The target was the endoribonuclease YbeY from Pseudomonadota.

Target sequence: MATLEVVVQYALPRRGLPSAATLHRAARAAWRGTGRADVALRVVDADEGLELNRGFRGRDYATNVLSFPAPDLPPMAAGEPRYLGDIVLCAPVLAREAAEQGKSLRAHYSHMVVHGLLHLQGMDHQESGEAEAMEAVERSILAGLGYPDPYQTGSPARDPSAPATGTVPNA

Starting nanobody, numbered sequentially along the chain: QVQLAESGGGLVQPGGSLRLSCSASGGIRGISFSGWYRQAPGKQRELVASINYDGGSTTNYADSVKGRFTISRDNVEKRVYLEMNNLKPEDTAVYYCNAFVRLTLYWGQGTQVTVSS

Predicted structure:
Amino acid sequence: MATLEVVVQYALPRRGLPSAATLHRAARAAWRGTGRADVALRVVDADEGLELNRGFRGRDYATNVLSFPAPDLPPMAAGEPRYLGDIVLCAPVLAREAAEQGKSLRAHYSHMVVHGLLHLQGMDHQESGEAEAMEAVERSILAGLGYPDPYQTGSPARDPSAPATGTVPNA
Amino acid sequence: QVQLAESGGGLVQPGGSLRLSCSASGGIRGISFSGWYRQAPGKQRELVASINYDGGSTTNYADSVKGRFTISRDNVEKRVYLEMNNLKPEDTAVYYCNAFVRLTLYWGQGTQVTVSS
């Protein structure tokens, strides 16, 4: 049976943040593979977010989400879940973005988790057609979780060339 | 326990070259990125170069070292390298490697690079 094992860490006080159950639901809803896999999610403050974005992308600012794909290494033991990678969520950035965009914090975090999970599974939006396909998958998953279309516009929309994650090549 | 060890530092004349190496050991599964940082006396530690382990080997460089330094990695041996060419006195610093493994950022103890006549 296909299962995703999800670990959630909070590197700051959890009060006012989406629950681990909320993040688990978003990650599992975005799992599209077969067999056993695992992913680790960490919610961080701006200082840690900056340090990780600097190391991973060479940028001196905290970004909303970072997805760290696992290297392609053989499994250590038979039956171990396939390590997908890690997702880091920067709480103060996500809080500011949710407020600015009129989104609930739960919806915005869930969108970032879904986006990160799809990216770790090999979806990419480097080109326009790929971005539209990924956004369609994201909308479908989030609708199934009961969240509105994160890309619905009429208001200042998110930059169509720059999705919410830090490793996206639309920059 | 993940441990990082730097080597290859030393004293070199301006215009010279050095190659730094960083080995990762321990029960390592899944280095996501690694990099070299440096700290000169009285200054903050700064990124020199970084490299991702995402199959594409995306690299990032500080502007002050572009064209002179090259970062590379060996995924099988879990090593990262910094080839430093055309060294200048302002490159004098303690150089540290790091690696991000399963949500934890690990640091080496540093190796001294001194560029002096």
């Amino acid at each position: 049976m296909a299962t995703l094992e999800v670990v959630v860490q909070y590197a700051l006080p959890r009060r006012g943040l989406p629950s681990a159950a909320t993040l688990h639901r978003a990650a599992r809803a975005a799992w599209r593979g077969t067999g056993r896999a695992d992913v680790a999610l960490r919610v961080v403050d701006a200082d840690e977010g900056l340090e990780l974005n600097r190391g991973f992308r060479g940028r001196d600012y905290a970004t909303n989400v970072l997805s760290f794909p696992a290297p392609d290494l053989p499994p250590m033991a038979a039956g171990e879940p396939r390590y997908l990678g890690d997702i880091v969520l920067c709480a103060p950035v996500l809080a500011r973005e949710a407020a600015e965009q009129g989104k609930s914090l739960r919806a915005h975090y869930s969108h970032m988790v879904v986006h990160g999970l799809l990216h770790l599974q090999g979806m990419d939006h480097q080109e326009s057609g790929e971005a539209e396909a990924m956004e369609a998958v994201e909308r479908s998953i989030l609708a199934g979780l009961g969240y509105p279309d994160p890309y619905q516009t009429g208001s200042p929309a998110r930059d169509p060339s720059a999705p919410a994650t830090g490793t996206v090549p639309n920059a | 326990q993940v441990q990082l060890a730097e080597s290859g530092g030393g004293l070199v004349q301006p215009g010279g070259s050095l190659r730094l190496s960083c080995s990762a050991s321990g029960g390592i599964r899944g280095i996501s990125f690694s990099g070299w940082y440096r700290q000169a006396p009285g200054k903050q530690r700064e990124l020199v170069a970084s490299i991702n382990y995402d199959g594409g080997s995306t690299t990032n460089y500080a502007d002050s070292v572009k064209g002179r330094f090259t970062i590379s990695r060996d995924n099988v041996e879990k090593r990262v390298y910094l080839e430093m060419n055309n060294l200048k006195p302002e490159d004098t610093a303690v150089y540290y490697c790091n690696a991000f493994v399963r949500l934890t950022l690990y640091w080496g103890q540093g190796t001294q690079v001194t560029v002096s006549s």

All structures and binding outcomes here came from computational prediction, and none was measured.

## Design 1: S50G/Y53N/R102H

S50G/Y53N/R102H was predicted to diminish binding relative to the starting nanobody, which remained the template for further substitutions. In CDR2, glycine removed the hydrogen bond from S50 to the backbone of target G55, while N53 kept the contact with target P71 and added hydrogen bonds to the backbone of target P69 and A70. In CDR3, R102 had formed a salt bridge with target D38 and rested against Y83; the shorter histidine hydrogen-bonded to target D86 instead. Binder R29 took over both of R102's partners but left target M76. The losses apparently outweighed the gains, though no single substitution could be blamed.

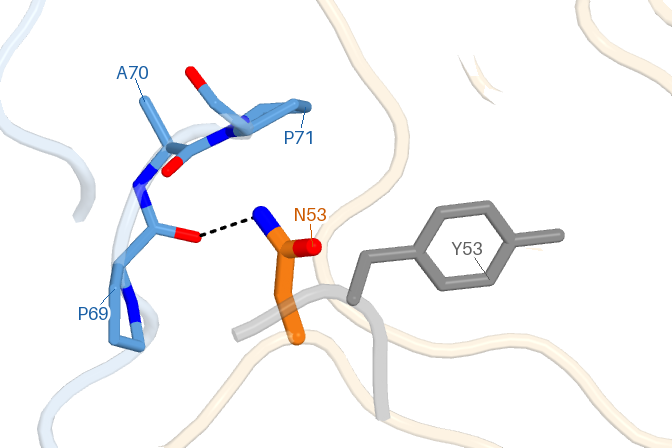
Y53N beside target P69, A70 and P71, with the old side chain in gray, the new one in orange and target residues in blue. The close-ups each come from a single predicted structure, whose polar contacts are dashed; the description keeps to bonds found in a majority of the models.

## Design 2: G30Y/I31V

Predicted affinity rose with G30Y/I31V in CDR1. G30 had only grazed a target loop, whereas tyrosine lay against its A70, P71 and Y83, and neighboring binder R29 gained contact with target L73. I31 had been marginal, and valine made no lasting contact. Covering proline and tyrosine with an aromatic ring plausibly explained the gain, although the substitutions were not tested separately. The pair entered the template.

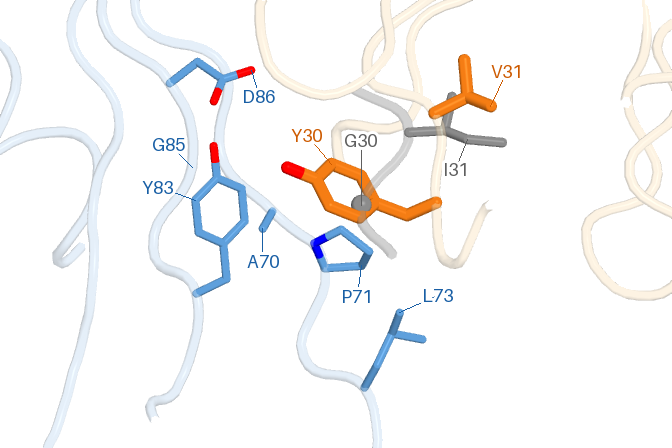
G30Y/I31V with target A70, P71, L73 and Y83.

## Design 3: N52R

N52R in CDR2 was expected to enhance affinity and was carried forward. Like asparagine, arginine touched F56 in the target helix and hydrogen-bonded to its backbone, so the visible gains lay elsewhere. Binder Y53 formed a backbone-to-backbone hydrogen bond with target D72, framework N60 bonded to the backbone of target F56, and framework R73 made a salt bridge with target D72. Binder Y30 lost target A70. The longer side chain may have seated the surrounding region better.

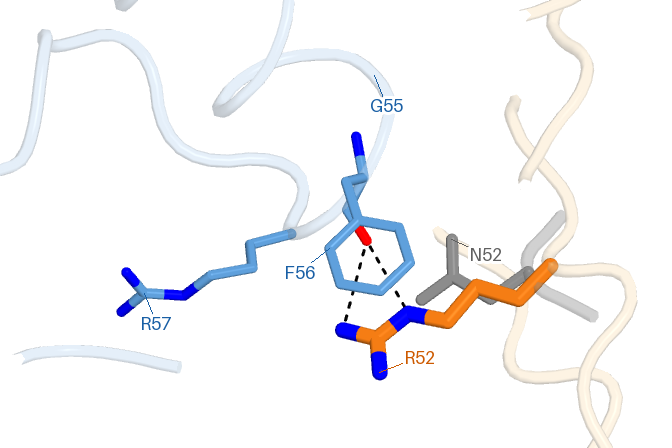
N52R next to target G55, F56 and R57.

## Design 4: Y30F/D54P

Y30F/D54P was computed to be strongly unfavorable, and the template was kept. The nanobody could not be placed reliably, so new contacts could not be read. Y30 had lain against target P71, L73 and Y83, while D54 in CDR2 had only skimmed target P69, A70 and D72. Phenylalanine removes just a hydroxyl, but proline restricts the backbone and removes its amide hydrogen, making a distorted CDR2 the likelier cause.

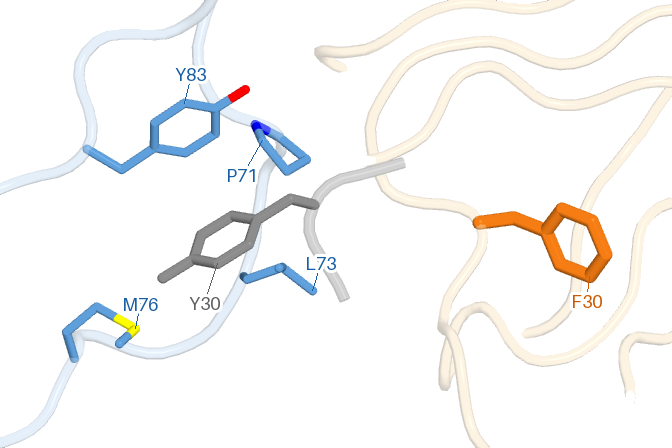
Y30F near target P71, L73, M76 and Y83, with the variant laid onto the template's pose.

## Design 5: Y53F

Y53F left predicted affinity about the same and was not adopted. Tyrosine had rested on target P71 and shared a backbone hydrogen bond with D72; phenylalanine only brushed both. The salt bridge between binder R73 and target D72 also disappeared. Neither the hydroxyl nor these bonds to D72 therefore seemed essential.

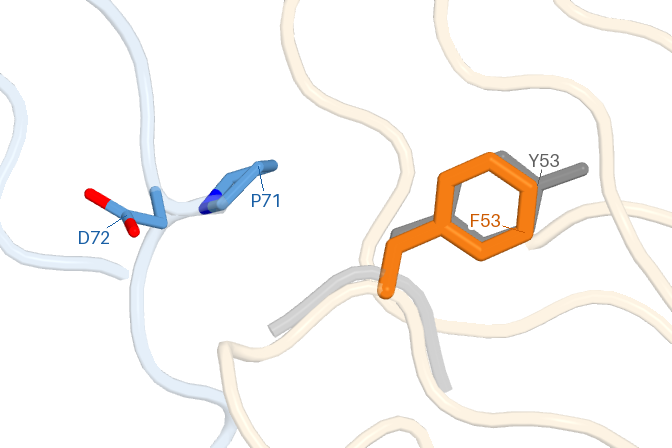
Y53F beside target P71 and D72.

## Design 6: L103F

Predicted affinity fell sharply with L103F, and leucine was retained. This CDR3 residue had nestled among Q9, A40, R42 and D86 on the target's strands, with its backbone hydrogen-bonded to D86. The variant gave no trustworthy binding arrangement. A larger, rigid ring probably did not fit the space that leucine filled.

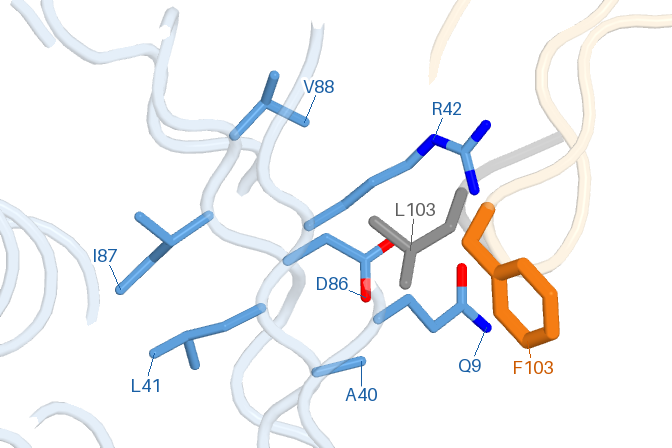
L103F among target Q9, A40, R42 and D86, with the variant superimposed on the template's pose.

## Design 7: D54E/G55S/S57G

D54E/G55S/S57G in CDR2 was predicted to boost binding and became the new template. The longer E54 lay against target P69, which aspartate had only grazed, and binder S55 made firmer contact with target D72 than glycine had. Binder position 57 had no persistent contact before or after, and the salt bridge from binder R73 to target D72 was lost. A closer fit along this stretch of the target may have helped, but the individual contributions were not resolved.

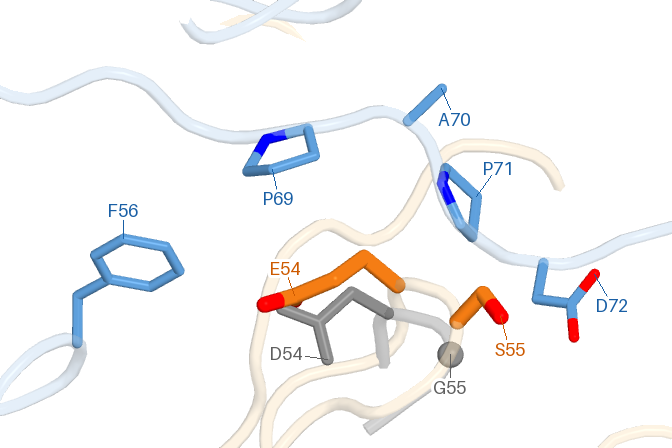
D54E and G55S along target P69, A70, P71 and D72.

## Design 8: R29Y/R102Y/L103A

R29Y/R102Y/L103A was expected to reduce affinity greatly and was discarded. The nanobody adopted a different pose. R29 in CDR1 had touched target L73 and M76 and bonded to the backbone of P74, whereas Y29 met E51 in the target helix. Y102 gave up the salt bridge to target D38, hydrogen-bonding to target R42 and E48 and lying against L52, F56, F68 and V88. A103 left leucine's site on the strands for target F56 and F68. Removing several anchors together probably undid the original arrangement, and the new contacts did not compensate.

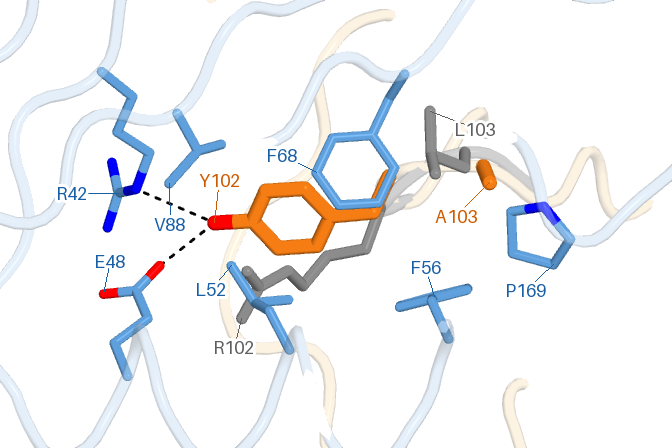
R102Y and L103A with target R42, E48, L52, F56, F68 and V88, the old binder being laid onto the new pose.

## Design 9: S55F

S55F was computed to be roughly neutral, so serine stayed. Phenylalanine touched target D72 just as serine had, and found no hydrophobic partner for its ring. Elsewhere, a salt bridge between framework R45 and target E51 was lost. The position seemed to have room for bulk without rewarding it.

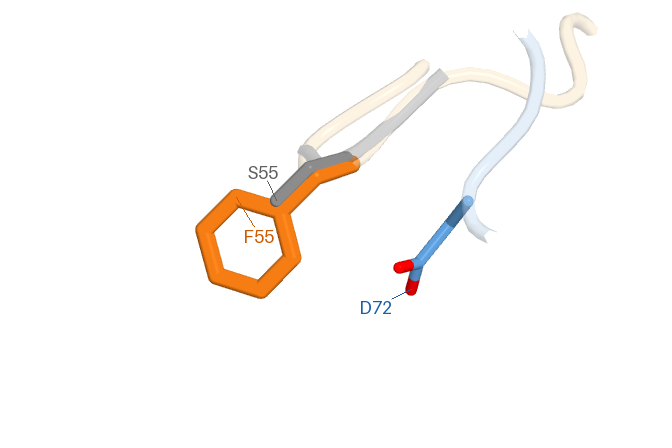
S55F next to target D72.

## Design 10: Y30F

With Y30F alone, predicted affinity held roughly steady, and the template kept tyrosine. The ring stayed on target Y83 but exchanged P71 for L73 and M76, other nonpolar residues of the same loop. The hydroxyl thus appeared dispensable. This also pointed toward D54P as the problem in design 4, although that design had an earlier template.

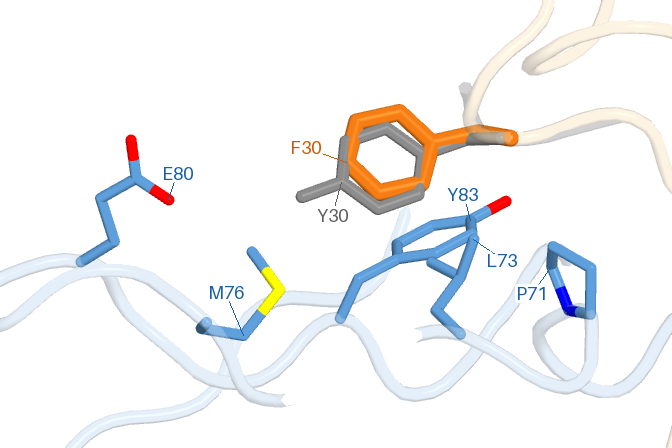
Y30F with target P71, L73, M76 and Y83.

## Design 11: Y53I/F100Y

Y53I/F100Y was predicted to diminish binding substantially and was not kept. Isoleucine lost Y53's contacts with target P71 and D72. In CDR3, Y100 preserved the phenylalanine's contacts with target L52 and F68 and added a hydrogen bond to D86. Binder R45, S55 and L103 lost touch with target E51, D72 and L41, respectively. The β-branched isoleucine may have disturbed CDR2, or the added hydroxyl may have crowded the neighboring L103 site; the pair could not distinguish these possibilities.

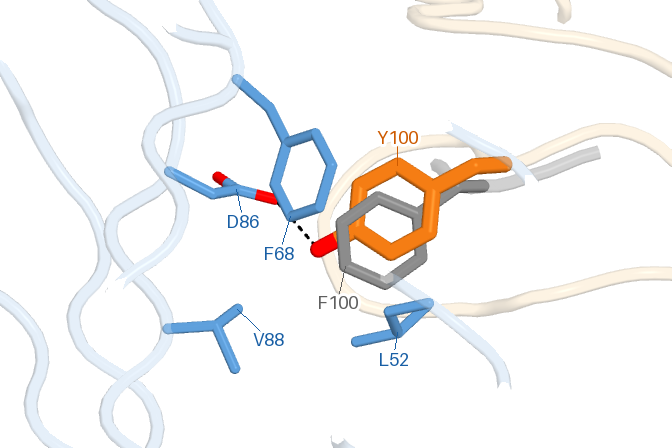
F100Y among target L52, F68, D86 and V88.

## Design 12: Y30L/F33L

A large fall in predicted affinity followed Y30L/F33L in CDR1, leaving the template unchanged. No dependable complex was obtained. Y30 had covered target P71 and Y83, and F33 had sat in a hydrophobic patch formed by target L52, G55, F56 and F68. Leucine is also nonpolar, but it lacks the broad, flat face of a ring and may have filled one or both sites poorly.

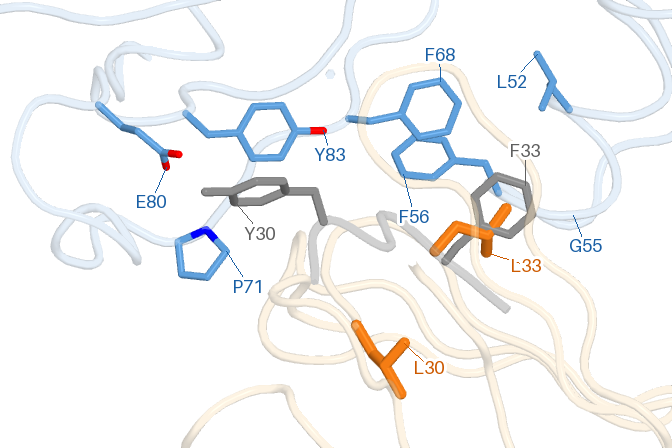
Y30L/F33L with target L52, G55, F56, F68, P71 and Y83.

## Design 13: R52G/E54D

R52G/E54D was computed to be highly unfavorable and was dropped. Glycine lost both the contact with target F56 and the hydrogen bond to its backbone, and the shorter aspartate no longer reached target P69. Since D54 had been tolerated in earlier templates, removal of the arginine side chain was the more likely main cause, perhaps compounded by a more flexible CDR2.

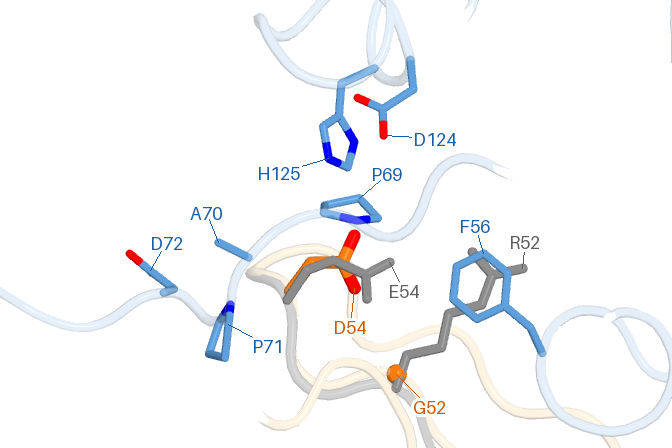
R52G/E54D near target F56, P69, A70, P71 and D72.

## Design 14: F33V/E54Y

F33V/E54Y was expected to reduce affinity severely, and neither substitution was carried forward. The model could not settle on a credible placement. Valine was probably too small to span the patch that F33 occupied between the target helix and F68, consistent with design 12. However, replacing E54 with a bulky tyrosine beside target P69 could also have contributed.

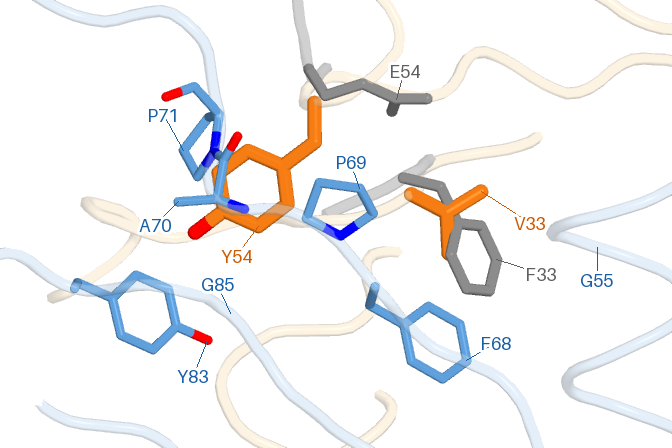
F33V/E54Y near target G55, F68, P69, A70 and P71, with the variant placed on the template's pose.

## Design 15: R52Y/Y53I/L103M

Predicted affinity dropped steeply with R52Y/Y53I/L103M, so the template stood. Y52 still touched target F56 but lacked arginine's hydrogen bond to its backbone, and I53 again made no stable contact. Binder S55 lost target D72, while Y30 regained target A70. The flexible M103 reproduced leucine's contacts apart from target L41, including the backbone bond to D86. The contacts therefore implicated CDR2 more than methionine, without isolating a cause.

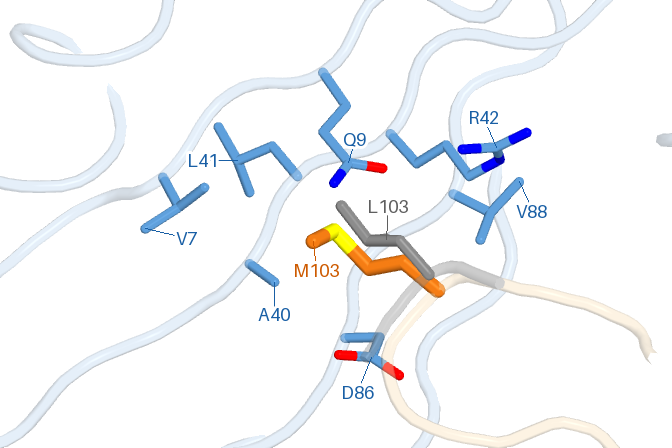
L103M among target Q9, A40, L41, R42 and D86.

## Design 16: L105R

L105R in CDR3 was predicted to diminish binding drastically and was rejected. Leucine had rested against E51 and L52 of the target helix. Although arginine might in principle pair with that glutamate, the variant yielded no reliable pose. The site probably needed a compact nonpolar side chain against target L52 and could not accommodate a long, charged one.

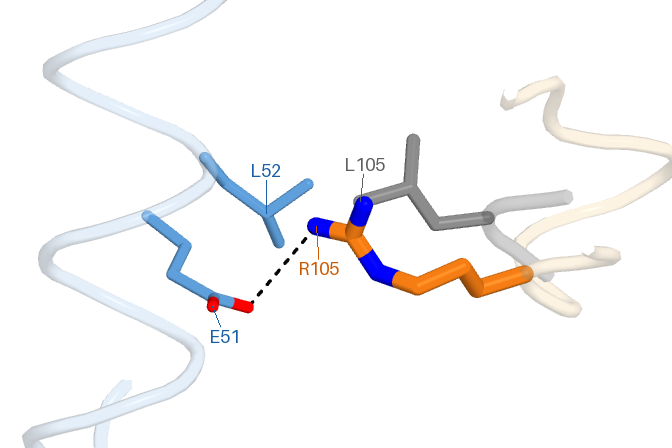
L105R beside target E51 and L52.

## Final design and the target's preferences

The best design was design 7, which carried G30Y/I31V/N52R/D54E/G55S/S57G relative to the start. Its modelled interface was confident, and its predicted affinity was far higher than that of the starting nanobody.

Final sequence: QVQLAESGGGLVQPGGSLRLSCSASGGIRYVSFSGWYRQAPGKQRELVASIRYESGGTTNYADSVKGRFTISRDNVEKRVYLEMNNLKPEDTAVYYCNAFVRLTLYWGQGTQVTVSS

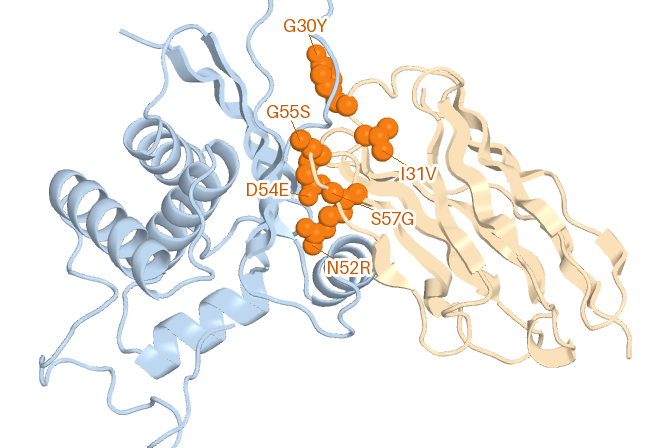
The final complex, with the target in pale blue, the binder in pale orange and side chains that differ from the start as orange spheres.

The predictions favored a nonpolar center, with binder F33 and F100 on target L52 and F68, L105 against the helix, and L103 on the strands beside D86. The clearest things to avoid, each shown by a single substitution, were phenylalanine at 103 and arginine at 105. Smaller side chains at 33, tyrosine at 100 and loss of the R102 salt bridge to target D38 also accompanied lower predicted affinity, but only in combinations.

Around this center, the predictions favored an aromatic ring at binder position 30, either tyrosine or phenylalanine, against the target loop bearing Y83. In CDR2 they favored side chains that hydrogen-bond to the backbone of target G55 and F56, namely serine at 50 and especially arginine at 52. An aromatic residue at 53 and glutamate at 54 suited the stretch from target P69 to D72, and position 55 accepted serine or phenylalanine. Glycine at 50, glycine or tyrosine at 52, isoleucine at 53, and proline or tyrosine at 54 appeared only in combinations computed to be unfavorable, and so warranted caution.